Replacements in a nanobody modelled against a DUF1826 protein

The surface covered by the nanobody lay on a DUF1826 domain-containing protein from Nitrosomonadales. It comprised helical segments rich in aliphatic side chains, together with neighbouring loops and several acidic residues. Binding was never measured, and all structures and outcomes described here were computed predictions.

Target sequence: MGVAIQYQSLPLPEMEPSSELLRLIDIFKPETQVVIAKRNPDPVIDAYLTVVAHQMGGGFRHVLKAGSTVPHHLLPAHTGQEAFAADINQLVGVYVDLLDCPSVGLRLEVVNHAMCPRFHVDHVGIRLLCTYRGPATEWLEDAYADRGKLGPAPPGVPDENSGVILNPAGIHRAAPYAIVLLKGSQWQGNEGSGIIHRSPIVPSNMAPRVLLALDALW

Starting nanobody: QVQLQESGGGLVQAGGSLRLTCALSERALNMARLGWFRQPPGKEREFVASLGKIFKIAHYTDSVKGRFTISRDNAENTLYLQMNSLKTEDTAVYYCAAARPTPARRPEEYDYWGQGTQVTVSS

Modelled complex:
Amino acid sequence: MGVAIQYQSLPLPEMEPSSELLRLIDIFKPETQVVIAKRNPDPVIDAYLTVVAHQMGGGFRHVLKAGSTVPHHLLPAHTGQEAFAADINQLVGVYVDLLDCPSVGLRLEVVNHAMCPRFHVDHVGIRLLCTYRGPATEWLEDAYADRGKLGPAPPGVPDENSGVILNPAGIHRAAPYAIVLLKGSQWQGNEGSGIIHRSPIVPSNMAPRVLLALDALW
Amino acid sequence: QVQLQESGGGLVQAGGSLRLTCALSERALNMARLGWFRQPPGKEREFVASLGKIFKIAHYTDSVKGRFTISRDNAENTLYLQMNSLKTEDTAVYYCAAARPTPARRPEEYDYWGQGTQVTVSS
């Protein structure tokens, strides 16, 4: 009688969260509108996206229940697909642990041409952004902004000429791969506030830009 | 294997305190959500508290807020439930449980369970 004992490798204990990651809890401070957790780029993901980003059209949207993983069929098959999926799933896990939301609206945006987006405030709660390819999100410190100049402007008027920027020293840009939490105007107690931010211009030689956005769904 | 074992239950007078301990295997310790549930006599198992893995944000059912504290000690592989200002309605079998990443507030959302420990609060 041969009873096969099924031997399973035990997983190694997970490392404690980095001090950079733990800073994300600061988003719950009433005065805090943005939190940045820096991360090192992943060369496997960089290589993957260099090959496949041109094949992704405008990207995709998907609703994930907490505990679910991104469907692999939404990502082009190529070396590095699993690394990219794993990083997206890690960011979803971080976001769910932070907000305790039952579902996450996931958007992967692929911007294939240069754009000049305007400074604005999102009508959301807390949003997570991560730019994997191309220039990352910019924000404007509230002290250096005229919120009265937000909103529609005539075609061809950039933010630099609209009056929204009182002092350009208040403009900051995230690093690629950084986790960016943005607090919007729909967060409890944040009406009339919310971080003023924009997508940067994407030079044609750096297109397409690849951006992950996560929103809690209640 | 994922294993959980509760201890520290017993008989306590109303207004007293008790600390429940849940011994965790390494796999249980690394689960995304750890929680405490209770089953009062003749009732279904109900949520008491949960603790997230990364940020350690605690969630509590309303009837225990301000009286109970969930915590973990990773060096000791242990989850705790500190119960203060106990009331007779806190009498129940208390279970620790672990879940994959989910806002797990219902028993069916938890994947792994301990065997339970009895807490009896006398008037």
């Amino acid at each position: 009688m041969g009873v096969a004992i099924q031997y399973q490798s035990l997983p190694l204990p997970e490392m404690e969260p980095s001090s950079e990651l733990l800073r994300l809890i600061d988003i719950f401070k009433p005065e805090t509108q943005v939190v940045i957790a820096k991360r090192n780029p992943d060369p496997v993901i960089d290589a993957y996206l260099t090959v496949v980003a041109h094949q992704m059209g405008g990207g995709f949207r998907h609703v994930l229940k907490a505990g679910s993983t991104v469907p692999h069929h939404l990502l082009p098959a190529h070396t590095g697909q699993e690394a990219f999926a794993a990083d997206i799933n890690q960011l979803v896990g971080v976001y769910v642990d932070l907000l305790d939301c039952p579902s996450v609206g996931l958007r992967l945006e692929v911007v294939n041409h240069a754009m000049c987006p305007r400074f604005h405030v999102d009508h959301v709660g807390i949003r997570l952004l991560c730019t994997y390819r191309g220039p990352a999100t910019e924000w404007l410190e509230d002290a250096y902004a005229d919120r009265g100049k937000l909103g529609p402007a005539p075609p061809g008027v950039p933010d630099e000429n609209s009056g929204v920027i009182l002092n350009p020293a208040g403009i900051h840009r995230a690093a690629p791969y950084a986790i960016v939490l943005l607090k919007g105007s729909q967060w409890q107690g944040n009406e009339g506030s919310g971080i003023i931010h924009r997508s940067p211009i994407v030079p044609s030689n750096m297109a397409p830009r690849v951006l992950l956005a996560l929103d809690a769904l209640w | 294997q994922v294993q959980l074992q509760e201890s520290g239950g017993g008989l306590v007078q109303a207004g007293g305190s008790l600390r429940l301990t849940c011994a965790l295997s390494e796999r249980a310790l690394n689960m995304a959500r750890l929680g405490w549930f209770r089953q009062p006599p003749g009732k279904e198992r109900e949520f008491v508290a949960s603790l997230g893995k990364i940020f350690k944000i605690a969630h509590y059912t309303d009837s225990v807020k301000g009286r109970f504290t969930i915590s973990r000690d990773n060096a000791e592989n242990t989850l705790y439930l500190q119960m203060n200002s106990l009331k007779t309605e806190d009498t129940a079998v208390y279970y620790c449980a672990a879940a994959r990443p989910t806002p797990a507030r219902r028993p069916e959302e938890y994947d792994y369970w301990g065997q339970g420990t009895q807490v009896t609060v006398s008037s």

Residues were numbered sequentially along each chain, not by an antibody scheme. Each mutant was built on the current lead, initially the starting nanobody, and compared with it.

Pro103Asp replaced a CDR3 proline that rested against target Ala66, Asp100, Cys101 and Pro102. Predicted affinity was sharply down. The mutant could not be placed reliably, perhaps because it lost a rigid ring and brought negative charge close to target Asp100.

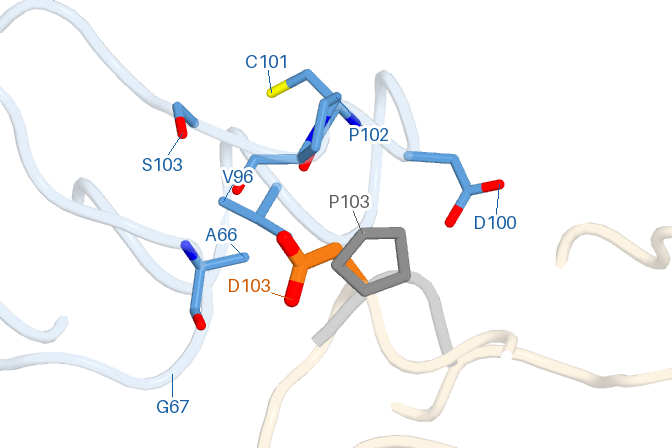
Pro103Asp, with the old side chain in gray, the new one in orange and target residues, including Ala66, Asp100 and Pro102, in blue. These views use one predicted model apiece and draw its polar contacts as dashes; some don't hold up in repeat predictions, and the text doesn't count them.

Arg27Lys changed a CDR1 residue that only grazed target Gln8. For this mutant, binding was expected to be on par with that of the current lead, which was retained. The lysine made no persistent contact, suggesting a peripheral position.

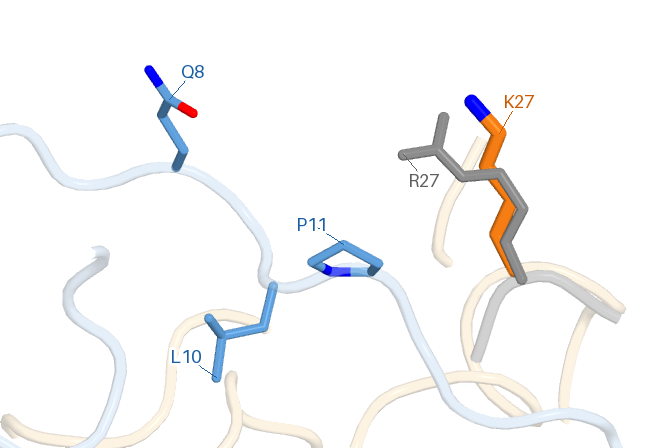
Arg27Lys with target Gln8, Leu10 and Pro11.

Phe55His altered a CDR2 residue that sat among target Leu22, Leu24, Ile25, Val94, Asp97 and Leu98, with its backbone hydrogen-bonded to Asp97. With this replacement, binding was predicted to fall steeply. No dependable binding mode emerged, and the smaller, more polar ring probably suited this largely hydrophobic patch poorly.

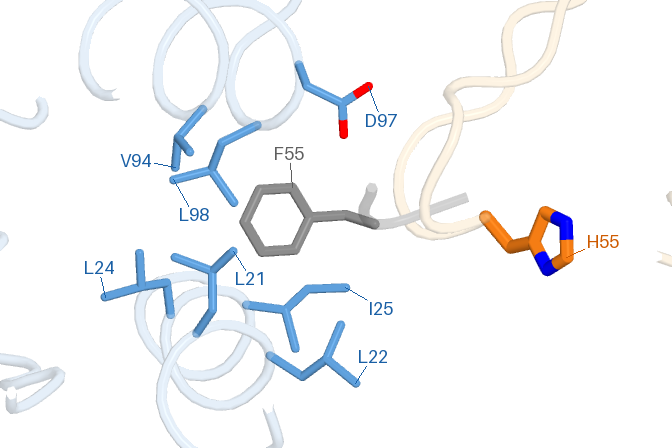
Phe55His with target Leu22, Ile25, Val94 and Leu98.

Phe55Tyr changed the same ring and was paired with Lys56Tyr, at a CDR2 lysine that formed a salt bridge with target Glu16. The mutant gave a large loss of predicted affinity. Its placement was uncertain, and burial of a hydroxyl, loss of the salt bridge or both could have been responsible.

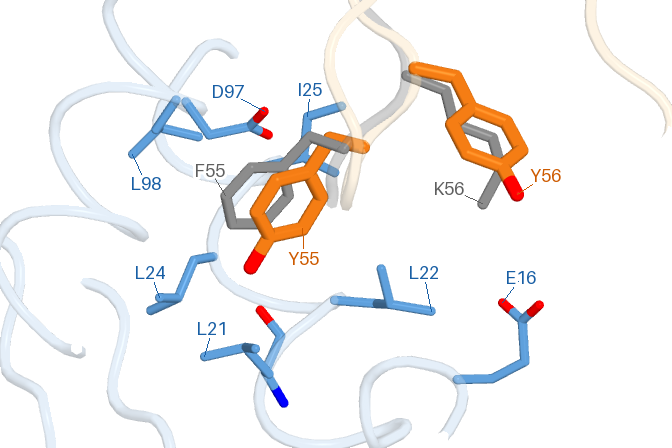
Phe55Tyr and Lys56Tyr with target Glu16, Ile25 and Leu98.

Ile54Leu and Arg105Asp were made together. In CDR2, Ile54 lay against target Pro17, Val94 and Asp97, while Arg105 in CDR3 formed a salt bridge with target Asp100. Predicted affinity was down. Leu54 kept the backbone hydrogen bond to Asp97 but touched target Met15 instead of Pro17, and binder Phe55 exchanged target Ile25 for Leu21. Asp105 had no lasting contact and may have been repelled by Asp100, although neither replacement was tested alone.

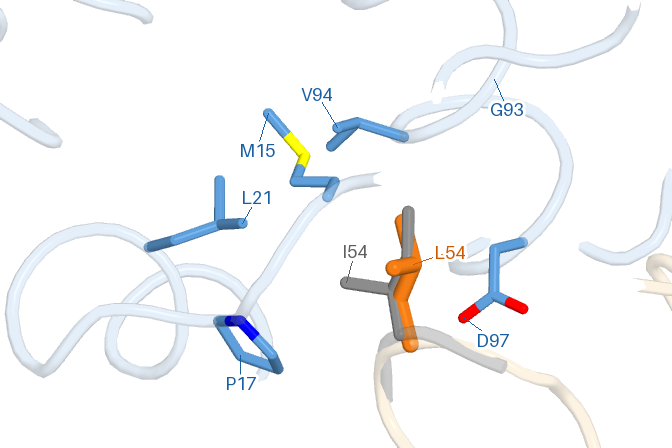
Ile54Leu with target Met15, Pro17, Val94 and Asp97.

Lys53Arg changed a CDR2 residue whose backbone hydrogen-bonded to target Asp97. For this mutant, binding was expected to be stronger than the current lead's, and the replacement was carried forward. The hydrogen bond persisted while the nanobody shifted on the target, so that contact alone did not explain the gain.

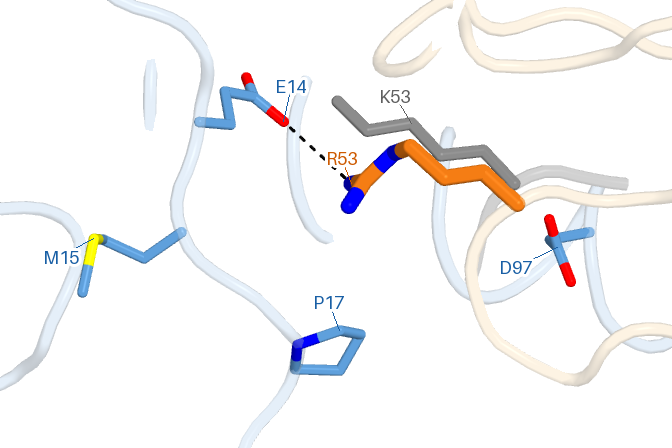
Lys53Arg with target Glu14, Met15, Pro17 and Asp97.

Leu34Asn in CDR1 and Pro101Thr in CDR3 replaced residues that made no stable target contact in the current lead. With both applied, binding was predicted to rise, and both were kept. The nanobody shifted again: Thr101 met target Ala66, and binder Thr102 touched target Asp100 and hydrogen-bonded to the backbone of Cys101. These contacts may have outweighed the losses, which included the salt bridge from binder Arg33 to Asp100. An indirect contribution from Asn34 could not be excluded.

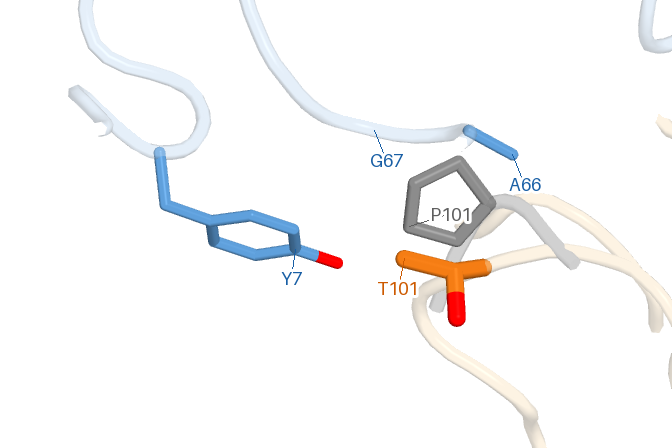
Pro101Thr with target Tyr7, Ala66 and Gly67.

Ile57Gly, Thr102Val and Arg105Asn were combined. Ile57 in CDR2 touched target Leu98, Thr102 bonded to the target Cys101 backbone, and Arg105 paired with target Asp100. The result was a large loss of predicted affinity, with no reliable complex. Lost packing, the missing hydroxyl and the missing charge could each have contributed.

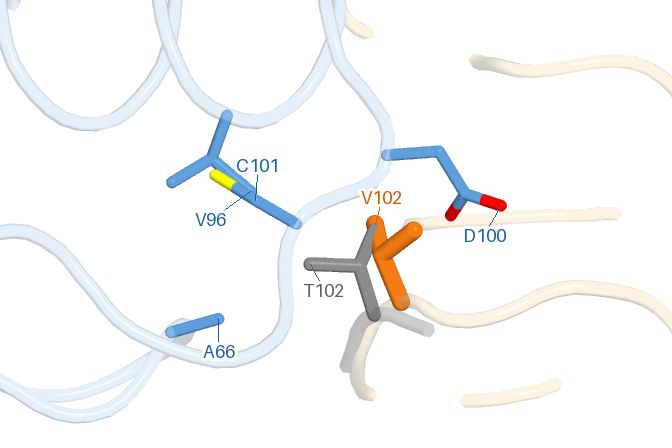
Thr102Val with target Ala66, Val96, Asp100 and Cys101.

Ile54Leu and Phe55Leu altered adjacent CDR2 residues that both touched target Val94 and Asp97. Ile54 also reached target Pro13 and Pro17, and Phe55 the helical leucines and Ile25. Predicted affinity was markedly down, and the binding mode was unresolved. Because both side chains remained hydrophobic, shape probably mattered at one or both positions.

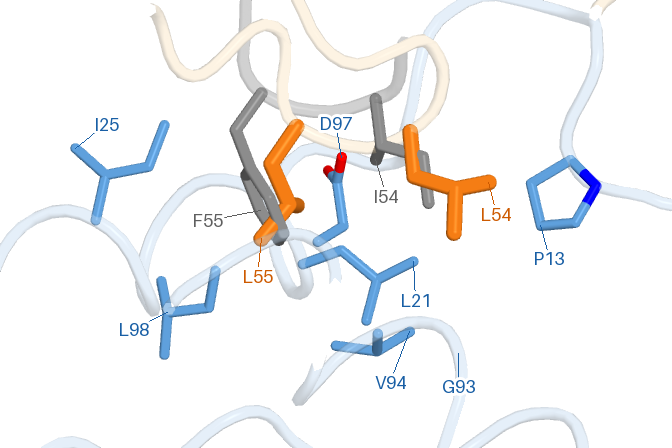
Ile54Leu and Phe55Leu with target Pro13, Ile25, Val94 and Asp97.

Pro103Gly removed a CDR3 ring that now rested on target Pro102. Binding was expected to be far weaker than the current lead's. The glycine only brushed target Ala66, Val96, Asp100 and Cys101. The nanobody moved, regaining the salt bridge from its Arg33 to Asp100 but separating its Thr101 from Ala66. Proline may have supplied loop rigidity as well as packing.

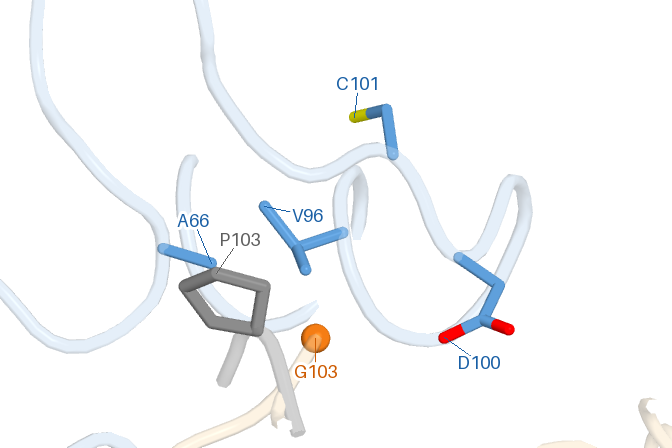
Pro103Gly with target Ala66, Val96, Asp100 and Cys101.

Arg53Pro was paired with Arg100Met. Binder Arg53 lay against target Leu12 and Met15, hydrogen-bonded to the Pro13 backbone and engaged Asp97 through its own backbone, whereas Arg100 in CDR3 had no consistent partner. With these replacements, binding was predicted to drop greatly. No trustworthy complex was obtained, plausibly because proline lacks the backbone amide hydrogen needed to bond with Asp97, although its effect was not isolated.

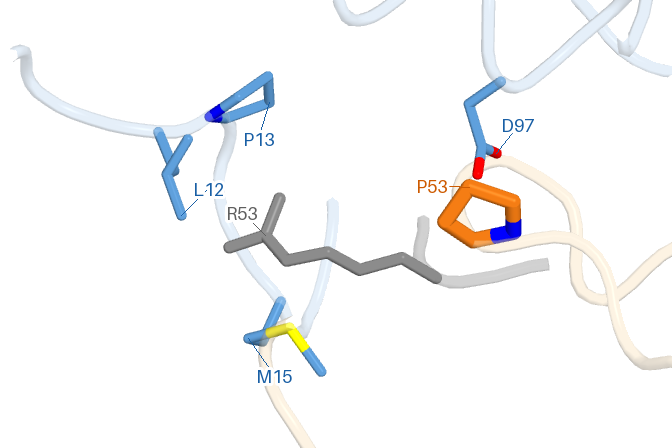
Arg53Pro with target Leu12, Pro13, Met15 and Asp97.

Asn30Leu and Arg33Lys in CDR1 were combined with Arg105Tyr in CDR3. Asn30 touched target Met15, Arg33 scarcely reached target Asp100, and Arg105 formed a salt bridge with that aspartate. The mutant gave a predicted affinity gain and became the current lead. Leu30 lay against Met15, Lys33 formed a salt bridge with Asp100, and Tyr105 hydrogen-bonded to it. Binder Ile57 also regained contact with target Ile25. A nonpolar partner for methionine and a rearranged polar network may both have helped, but their contributions were not separated.

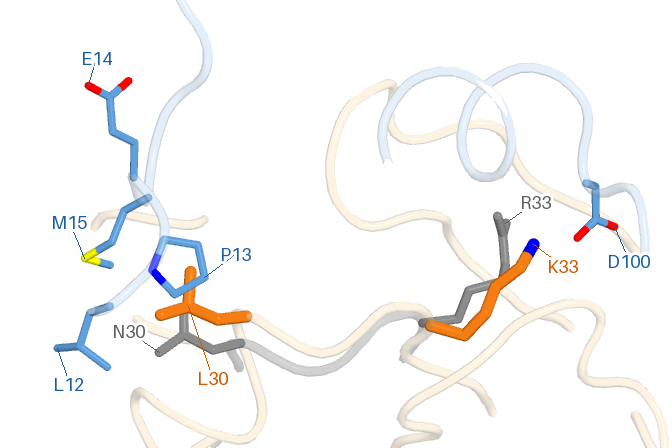
Asn30Leu and Arg33Lys with target Pro13, Met15 and Asp100.

Glu26Leu, Arg53Tyr and Phe55Gly were introduced together. Glu26 in CDR1 touched target Met15, Arg53 and Phe55 bonded to target Asp97 through their backbones, and the Phe55 ring covered the helical patch. Predicted affinity was steeply down, and no convincing placement was found. Loss of the ring was a likely contributor, consistent with the other mutants at position 55.

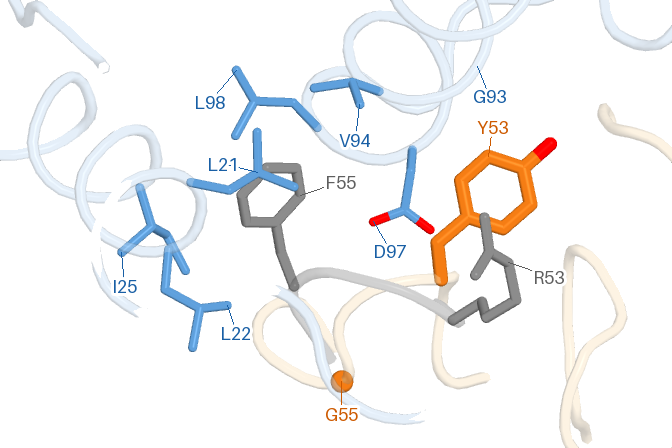
Arg53Tyr and Phe55Gly with target Leu22, Ile25, Val94 and Asp97.

Gly52Met and Arg53Met changed CDR2 beside target Asp97, which Gly52 skimmed and the Arg53 backbone bonded to. Binding was expected to be much weaker than the current lead's. The new contacts could not be assigned, but crowding at position 52 or loss of positive charge near an acidic surface might have been responsible.

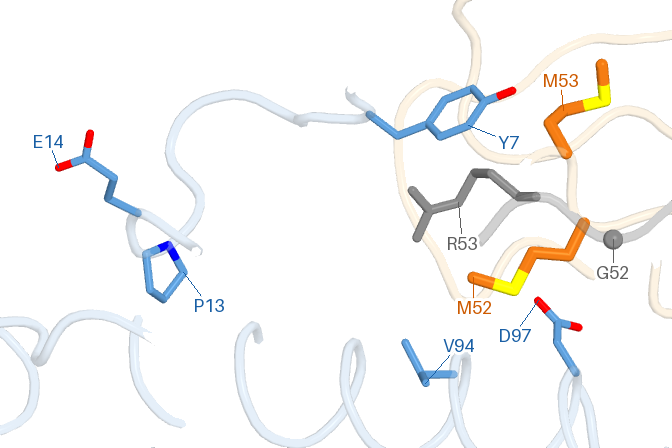
Gly52Met and Arg53Met with target Pro13, Glu14, Val94 and Asp97.

Lys33Arg and Tyr105Arg restored the starting residues at two positions that engaged target Asp100, while Pro103Thr replaced the ring lying on target Pro102. With all three applied, binding was predicted to fall sharply, and the mutant had no well-defined position on the target. Loss of the proline fitted the earlier results at position 103, although the reversions may also have contributed.

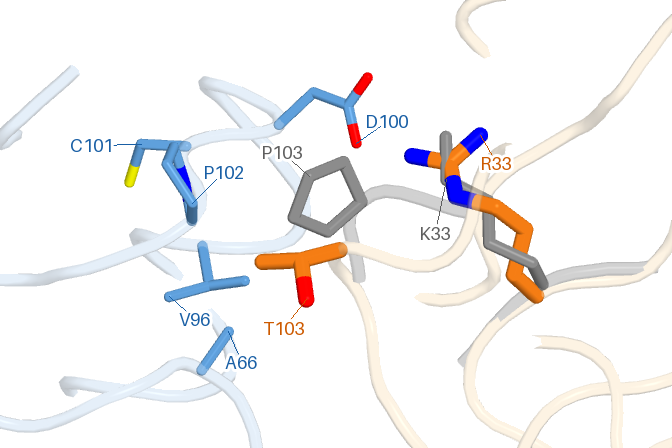
Pro103Thr and Lys33Arg with target Ala66, Asp100 and Pro102.

The best design overall carried Asn30Leu, Arg33Lys, Leu34Asn, Lys53Arg, Pro101Thr and Arg105Tyr. It was predicted to bind far better than the starting nanobody, and its interface was modelled with confidence.

Final nanobody: QVQLQESGGGLVQAGGSLRLTCALSERALLMAKNGWFRQPPGKEREFVASLGRIFKIAHYTDSVKGRFTISRDNAENTLYLQMNSLKTEDTAVYYCAAARTTPAYRPEEYDYWGQGTQVTVSS

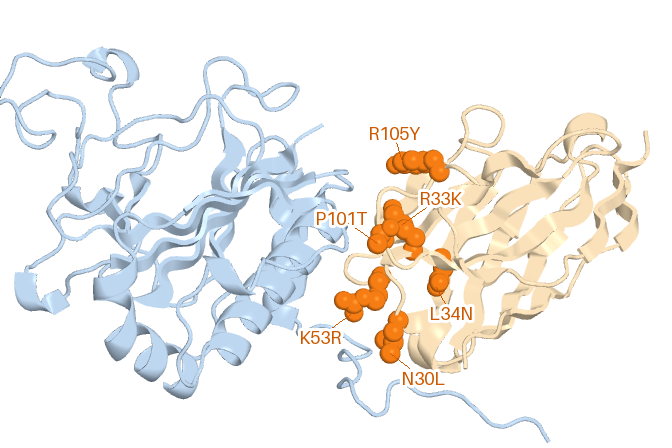
The final complex, with the target in pale blue, the nanobody in pale orange and side chains that differ from the start as orange spheres.

Taken together, the predictions favored a CDR2 with phenylalanine at 55, flanked by isoleucines at 54 and 57, over the target's hydrophobic helices. Arginine was preferred to lysine at 53, and the backbone of residues 53 to 55 bonded to target Asp97. Around target Asp100, the favored design offered a cation and a hydrogen-bond donor, Lys33 and Tyr105, with His59 packed alongside. Its CDR3 set Thr101 against target Ala66 and Gly67, Thr102 against target Val96, and Pro103 against target Pro102. Binder Glu26, Leu29 and Leu30 gathered around target Met15, and framework Asn74 hydrogen-bonded to target Glu16 and the Met15 backbone. The predictions most clearly disfavored replacing Phe55 or Pro103. On the weaker evidence of combined replacements, they also disfavored bulk at 52, uncharged residues at 53, leucine at 54 and an acidic side chain at 105.